# Substitutions in a nanobody modelled against a Variovorax monooxygenase

The target was an antibiotic biosynthesis monooxygenase from Variovorax sp. OV329, possibly a single domain of that protein.

Target sequence: MTPILRTWTFWIHTHLREECRVHLEATKLPELRAQPGNSRAAAVFRELEDGTTEVVVMSVWDSMASIEAFTGKAPLTPTIDPQDRPKLFDHEPQVRHYPMRTLDDVPADLLREISP

The site combined strands and loops, presenting aromatic side chains (Trp11, His13, Phe89) among acidic ones (Glu49, Asp50, Glu54, Asp90, Glu92). The binder was a 118-residue nanobody, numbered sequentially rather than by an antibody scheme.

Starting sequence: EVQLQESGGGLVQAGGSLRLSCAASGSISSFNVRGWYRQAPGKQREVVAVISSIGNTLYVDSVKGRFTISRDNAKNTVYLQMNSLKPEDTAVYYCNVRDLLRRGREEWGKGTLVTVSS

Structure prediction before any mutation:
């Protein structure tokens, strides 16, 4: 099986950055780590000049089958908590998957965040 | 390469209104954030307003309730409606488009001067 990096990117107002970090660490990231086939989950943050912050939620899975067991019928559709929708400045419409046959398949700026 | 051209600047009395326009030389559909920035003499450039691909907006506190950013995607145009203008709003206003997914990809206009007299 080829490991899969699953990423989803969204943007928030920068003043919400700490609230978002605490929320992800308390809820979403532990949920991902608890799933069969998940080996890693993390979120990274980058402040932009326009007053927004880019957030990438990343998870590493042993297969697409493990991802599909977690997501069900729509593995590319991000799940957005209704309470969080008003807080999003923008978001990717779909989740991205990167087969990890080698580390060269992973965008370099994400690679540091998923290495042990 | 897309070129941006601002228009609508000028001299206006305090309390007045102006509408800035930013016309693109081609499609800006690949840029998911559009915005207005300003630079007053001796100051660093600051964000005024941005609008995302899904229509969400962000304003600097000093202009909230007075300025409105909008867009017309069919015309590749971004607008800034400026109401209740104050002398503190005097600056060169710049249009910007940015692709958040391709870091570092952005385009700037050449700027339009807005002068608000008391």
């Amino acid at each position: 099986m080829t490991p899969i990096l699953r990423t989803w990117t969204f943007w928030i107002h920068t003043h919400l950055r700490e609230e978002c970090r605490v929320h992800l660490e308390a809820t979403k990231l532990p949920e991902l780590r608890a799933q069969p086939g998940n080996s890693r989950a993390a979120a990274v943050f980058r402040e932009l000049e326009d007053g927004t912050t880019e957030v990438v939620v990343m998870s590493v899975w042993d297969s697409m089958a493990s991802i599909e067991a977690f997501t069900g019928k729509a593995p590319l559709t991000p799940t957005i908590d209704p309470q969080d929708r008003p807080k999003l400045f923008d978001h990717e419409p779909q989740v991205r998957h990167y087969p990890m046959r080698t580390l060269d398949d992973v965008p370099a700026d994400l690679l540091r965040e998923i290495s042990p | 390469e897309v070129q941006l051209q601002e228009s609508g600047g000028g001299l206006v009395q305090a309390g007045g209104s102006l509408r800035l326009s930013c016309a693109a030389s081609g499609s800006i559909s690949s840029f998911n954030v559009r915005g207005w920035y300003r630079q007053a003499p001796g100051k660093q450039r600051e964000v005024v307003a941005v609008i995302s691909s899904i229509g969400n907006t962000l304003y600097v506190d000093s202009v909230k309730g007075r300025f409105t950013i909008s867009r017309d995607n069919a015309k590749n145009t971004v607008y800034l409606q400026m109401n209740s203008l104050k002398p503190e709003d005097t600056a060169v206003y710049y249009c910007n488009v940015r692709d958040l997914l391709r870091r570092g990809r952005e385009e700037w206009g050449k700027g339009t001067l807005v002068t608000v007299s008391s």

Initially, the binder's CDR2 loop gripped target Phe89 and Asp90, while CDR3 lay against target Trp11. All structures and changes in binding came from computation, not experiment. Each candidate was built from and compared with the reference, the best design up to that point.

## V33F and L101G

With V33F and L101G, the nanobody was a far better predicted binder and became the reference. In CDR1, Val33 had only grazed the target, whereas Phe33 packed against target Trp11, Asp50, Thr52, Phe89 and Asp90, probably filling underused space. Gly101 gave up leucine's packing on target Trp11 and Glu92, and binder Arg103 no longer lay near the like-charged target Arg46. The individual contributions were not separated.

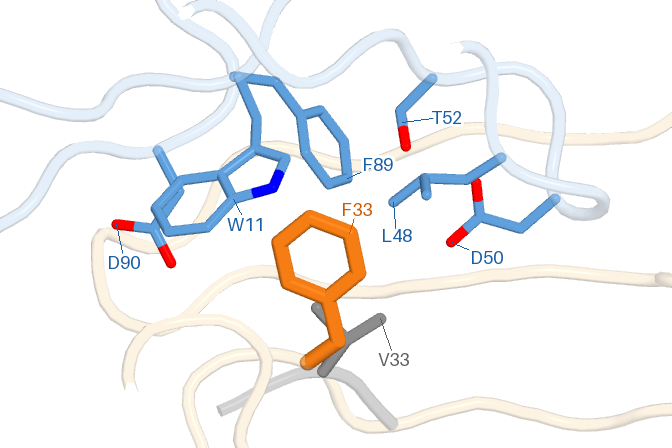
V33F beside target Trp11, Thr52 and Phe89, with the old side chain gray, the new one orange and target residues blue. In every panel, a dashed line is a polar contact in that particular model; the text goes by what most predictions agree on, which may be fewer bonds.

## L100R and R102G

The CDR3 pair L100R and R102G was predicted to improve binding and was carried forward. Arg100 retained leucine's packing on target Trp11 and Leu48 while adding salt bridges to Glu49 and Asp50. Gly102 removed a positive charge near target Arg96. Either electrostatic change could have helped.

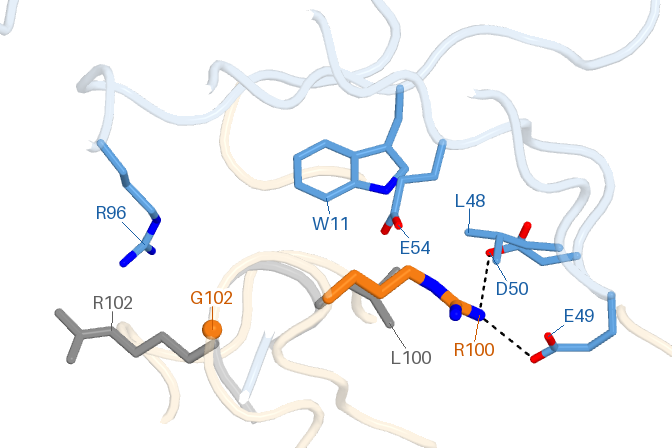
L100R and R102G near target Glu49, Asp50 and Arg96.

## F33H and V50S

F33H with V50S gave a much poorer predicted binder and was discarded. His33 still met target Trp11 and Phe89 but lost Asp50 and Thr52, and Ser50 in CDR2 lost valine's packing on Phe89. Smaller, more polar side chains probably covered this aromatic patch less well.

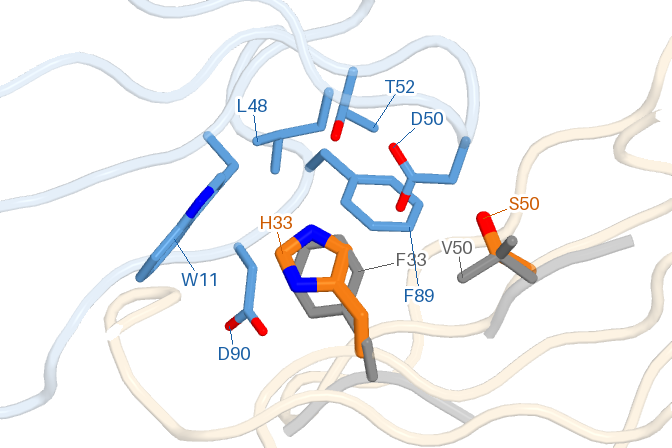
F33H and V50S among target Trp11, Thr52 and Phe89.

## F33V and G101L

The reversions F33V and G101L were predicted to impair binding greatly and were not kept. Leu101 regained target Trp11 and Glu92, but Val33 lost the ring's broad packing, and binder Ser53 lost its backbone hydrogen bond to target Asp90. The restored CDR3 contacts apparently could not compensate.

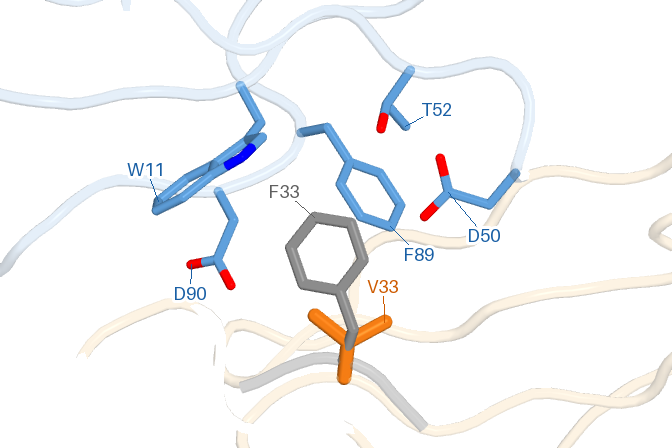
F33V beside target Trp11, Phe89 and Asp90.

## R100Y and G102F

Combining R100Y and G102F yielded a poorer predicted binder, leaving the reference unchanged. Tyr100 kept target Trp11 but lost Leu48 and both salt bridges. Phe102 reached target Leu110, a contact outside the main site that brought no net benefit.

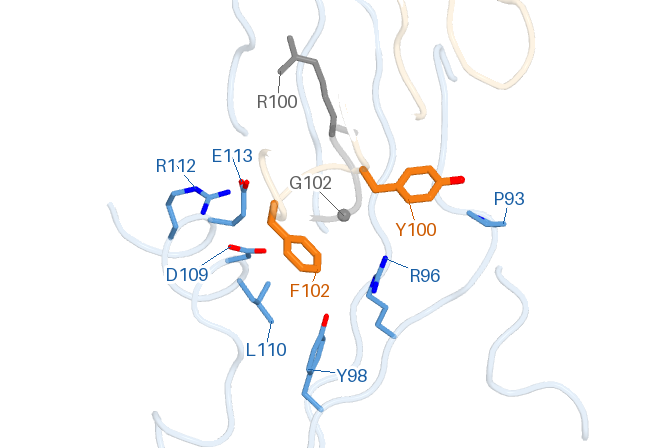
R100Y and G102F, with target Arg96, Tyr98 and Leu110.

## N32D and S53P

N32D with S53P was predicted to impair binding severely and was dropped. No reliable pose emerged, so the cause remained uncertain. Ser53 had hydrogen-bonded to target Asp90 through both side chain and backbone, and proline can donate neither bond. Asp32 may also have brought negative charge too near that acid.

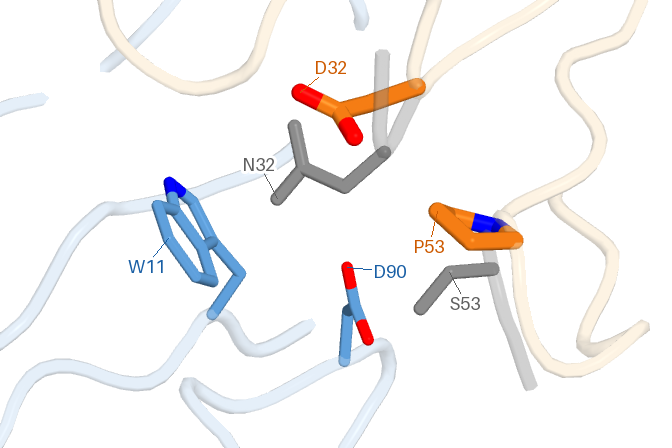
S53P and N32D, with target Trp11 and Asp90.

## T57F and R100Y

The candidate bearing T57F and R100Y was a poorer predicted binder and was set aside. Phe57, like threonine, merely brushed target His13 and Phe89. Tyr100 packed on target Trp11 and Leu48 but lacked arginine's salt bridges, a plausible though unisolated cause.

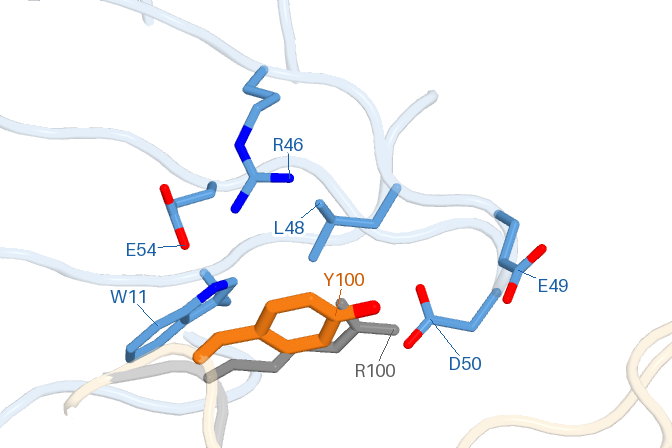
R100Y near target Trp11, Leu48, Glu49 and Asp50.

## S53H and G102V

Together, S53H and G102V were predicted to impair binding and were not adopted. His53 lost both hydrogen bonds to target Asp90, perhaps because its ring could not fit where serine had. New contacts, from binder Asn32 to target Asp90 and from Val102 to target Pro107, seemed insufficient replacements.

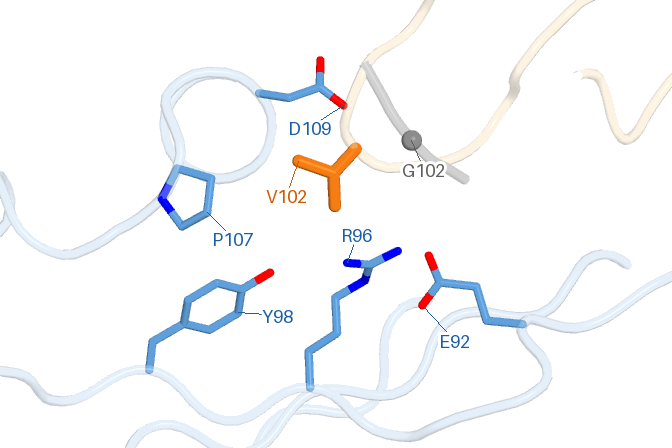
G102V near target Arg96 and Pro107.

## F33Y and N56W

A far poorer predicted binder resulted from F33Y and N56W, so the reference stood. The complex could not be modelled with confidence. Tryptophan may have been too bulky to reproduce Asn56's hydrogen bonds to the backbone of target Leu88 and Phe89, and tyrosine added a hydroxyl to a closely packed ring.

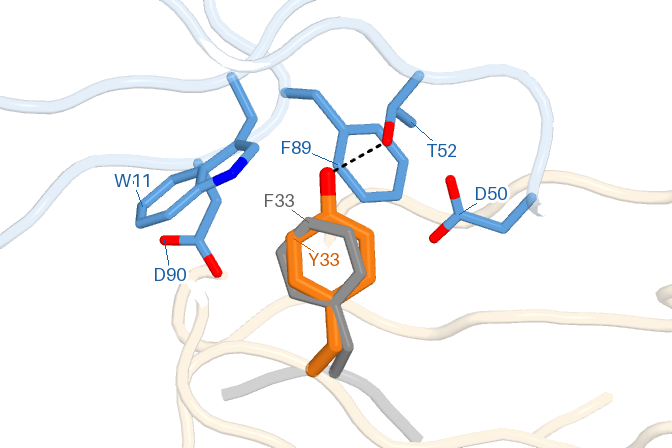
F33Y, with target Trp11, Thr52 and Phe89.

## R98K and R100L

R98K with R100L left predicted binding essentially unchanged and was not retained. Lys98 lost arginine's salt bridge to target Glu49, Leu100 packed only on target Trp11, and binder Ile54 gained packing on target Phe89. The salt bridges thus appeared dispensable here, suggesting that charge loss alone did not explain the Tyr100 candidates.

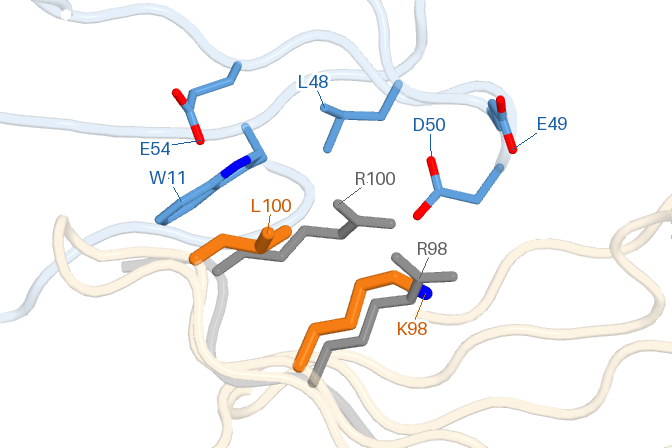
R100L and R98K near target Trp11, Glu49 and Asp50.

## S30G, F31V and R98K

The triple substitution S30G, F31V and R98K was predicted to improve binding and supplied the new reference. Phe31 had made no stable target contact, whereas the smaller Val31 settled against target Trp11, Asp90 and Glu92. Lys98 this time packed on target Glu49 and preserved the salt bridge, while position 30 stayed out of contact. Val31 was a likely contributor, although it was not tested alone.

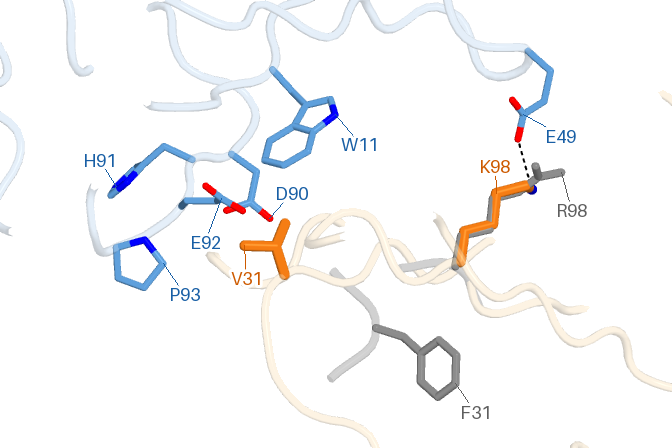
F31V and R98K near target Trp11, Glu49, Asp90 and Glu92, with the old binder laid onto the new pose.

## V31S and T57S

V31S and T57S made a much poorer predicted binder and were abandoned. Ser31 kept target Trp11 and hydrogen-bonded to the His91 backbone, but no longer packed on Asp90 or Glu92. Position 57 remained peripheral, suggesting that valine's shape mattered more than the new bond.

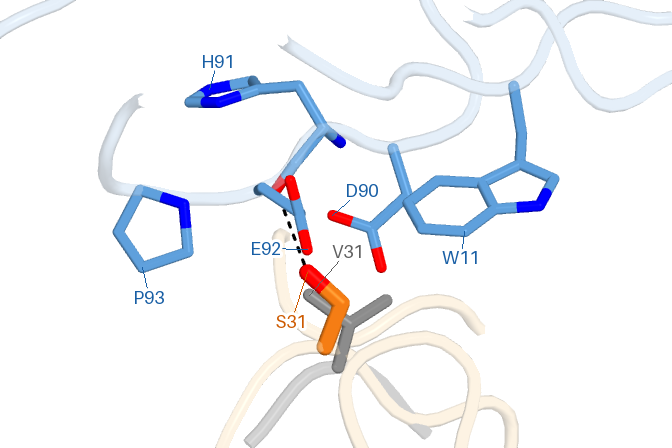
V31S beside target Trp11, Asp90, His91 and Glu92.

## F33Y, N56L and E106Q

Introducing F33Y, N56L and E106Q was predicted to impair binding sharply, and none was kept. Tyr33 retained most ring contacts and hydrogen-bonded to target Thr52, though it lost Asp90. Gln106 removed a like charge near target Glu49. Leu56 still packed on target Phe89 but lost the hydrogen bonds to the Leu88 and Phe89 backbone, possibly the main cost.

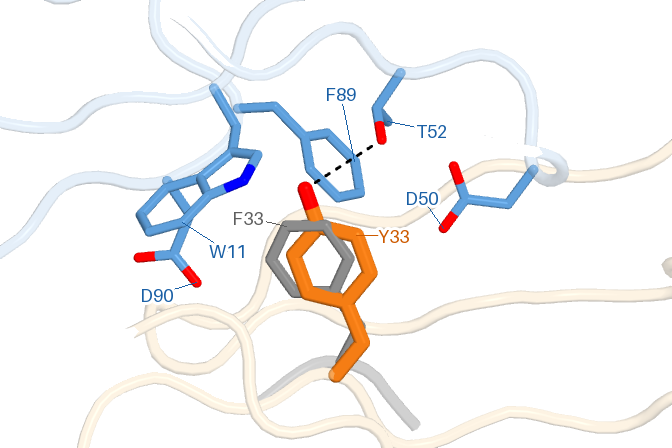
F33Y among target Trp11, Asp50, Thr52 and Phe89.

## S53G, L58R and G101K

With S53G, L58R and G101K, the nanobody was a poorer predicted binder and did not replace the reference. Gly53 kept only its backbone bond to target Asp90. Arg58 gained a hydrogen bond to the target Asp50 backbone but lost Phe89. Lys101 reached target Thr9 and Glu92 while losing glycine's backbone bond to Arg96. The new contacts apparently counted for less than those surrendered.

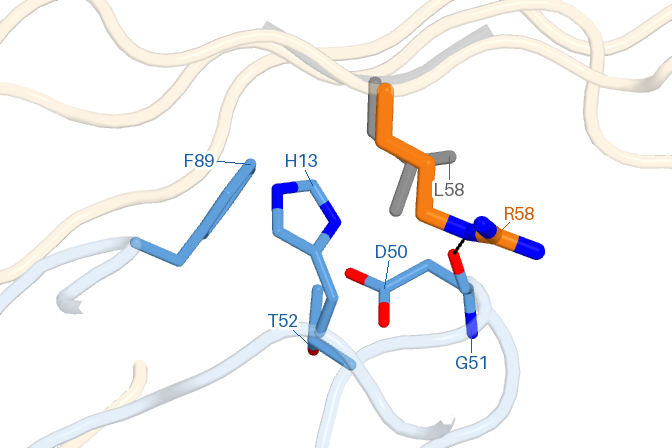
L58R near target His13, Asp50, Gly51 and Phe89.

## S52N and G101R

S52N plus G101R was predicted to impair binding greatly and was discarded. No dependable pose was obtained. Asparagine might have crowded the spot where Ser52 hydrogen-bonded to the target Phe89 backbone, and Arg101 might have been repelled by target Arg96.

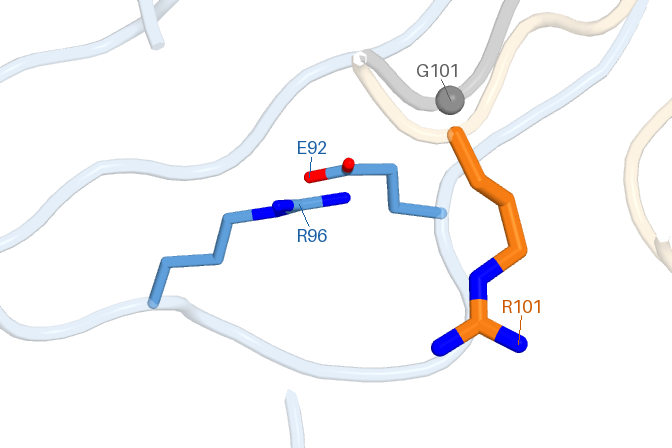
G101R, with target Glu92 and Arg96.

## V50F and L58Y

V50F and L58Y produced a far poorer predicted binder and were not carried forward. Phe50 scarcely reached target Phe89, and Tyr58 kept only target His13, losing Asp50, Gly51 and Phe89. Binder Val31 and Val47 also lost packing, suggesting that the larger rings displaced the interface.

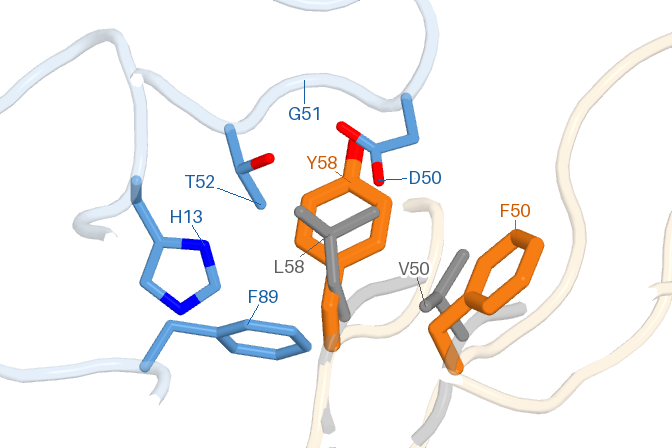
L58Y and V50F near target His13, Asp50 and Phe89.

## T57S, L58P and G102M

The combination of T57S, L58P and G102M was a much poorer predicted binder, and the reference was retained. Its pose was too uncertain to interpret. Positions 57 and 102 had contributed little contact, but proline could have distorted CDR2 and removed Leu58's packing on target His13, Asp50, Gly51 and Phe89.

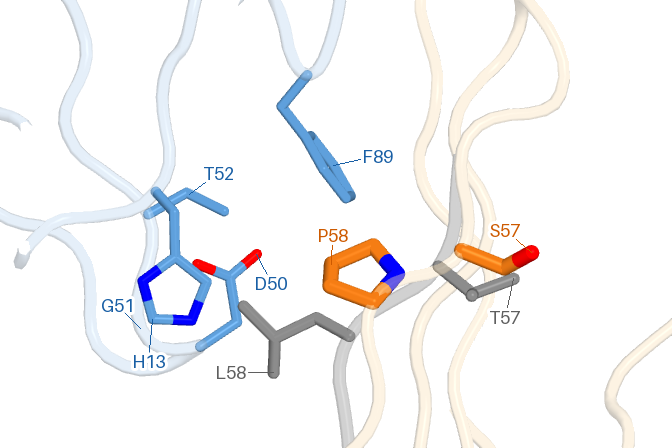
L58P and T57S, with target His13, Gly51 and Phe89.

## The resulting design

The best design carried S30G, F31V, V33F, R98K, L100R, L101G and R102G. It was a far better predicted binder than the starting nanobody, with a confidently modelled interface.

Final sequence: EVQLQESGGGLVQAGGSLRLSCAASGSISGVNFRGWYRQAPGKQREVVAVISSIGNTLYVDSVKGRFTISRDNAKNTVYLQMNSLKPEDTAVYYCNVKDRGGRGREEWGKGTLVTVSS

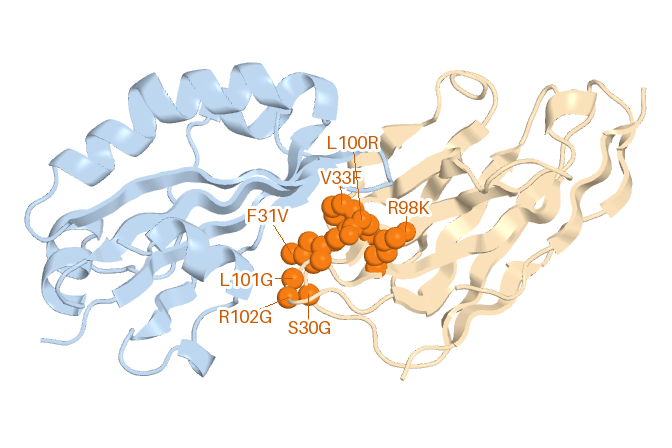
The whole final complex, with the target pale blue, the binder pale orange and side chains differing from the start as orange spheres.

## What the predictions favored

The predictions favored close, nonpolar coverage of target Trp11 and Phe89, supplied by binder Phe33 with the compact aliphatic Val31, Val50 and Leu58. They also favored small polar side chains at binder Ser52, Ser53 and Asn56, hydrogen-bonded to the target Leu88–Phe89 backbone and Asp90. In CDR3, Lys98 and Arg100 complemented target Glu49 and Asp50, although their salt bridges seemed less critical, and glycines suited positions 101 and 102 near target Arg96.

Changes to avoid included bulky rings or proline in CDR2, polar replacements at binder positions 31 and 33, tyrosine at 100, and large side chains at 101 or 102. Because substitutions were always made in groups, these preferences remain inferences about each position.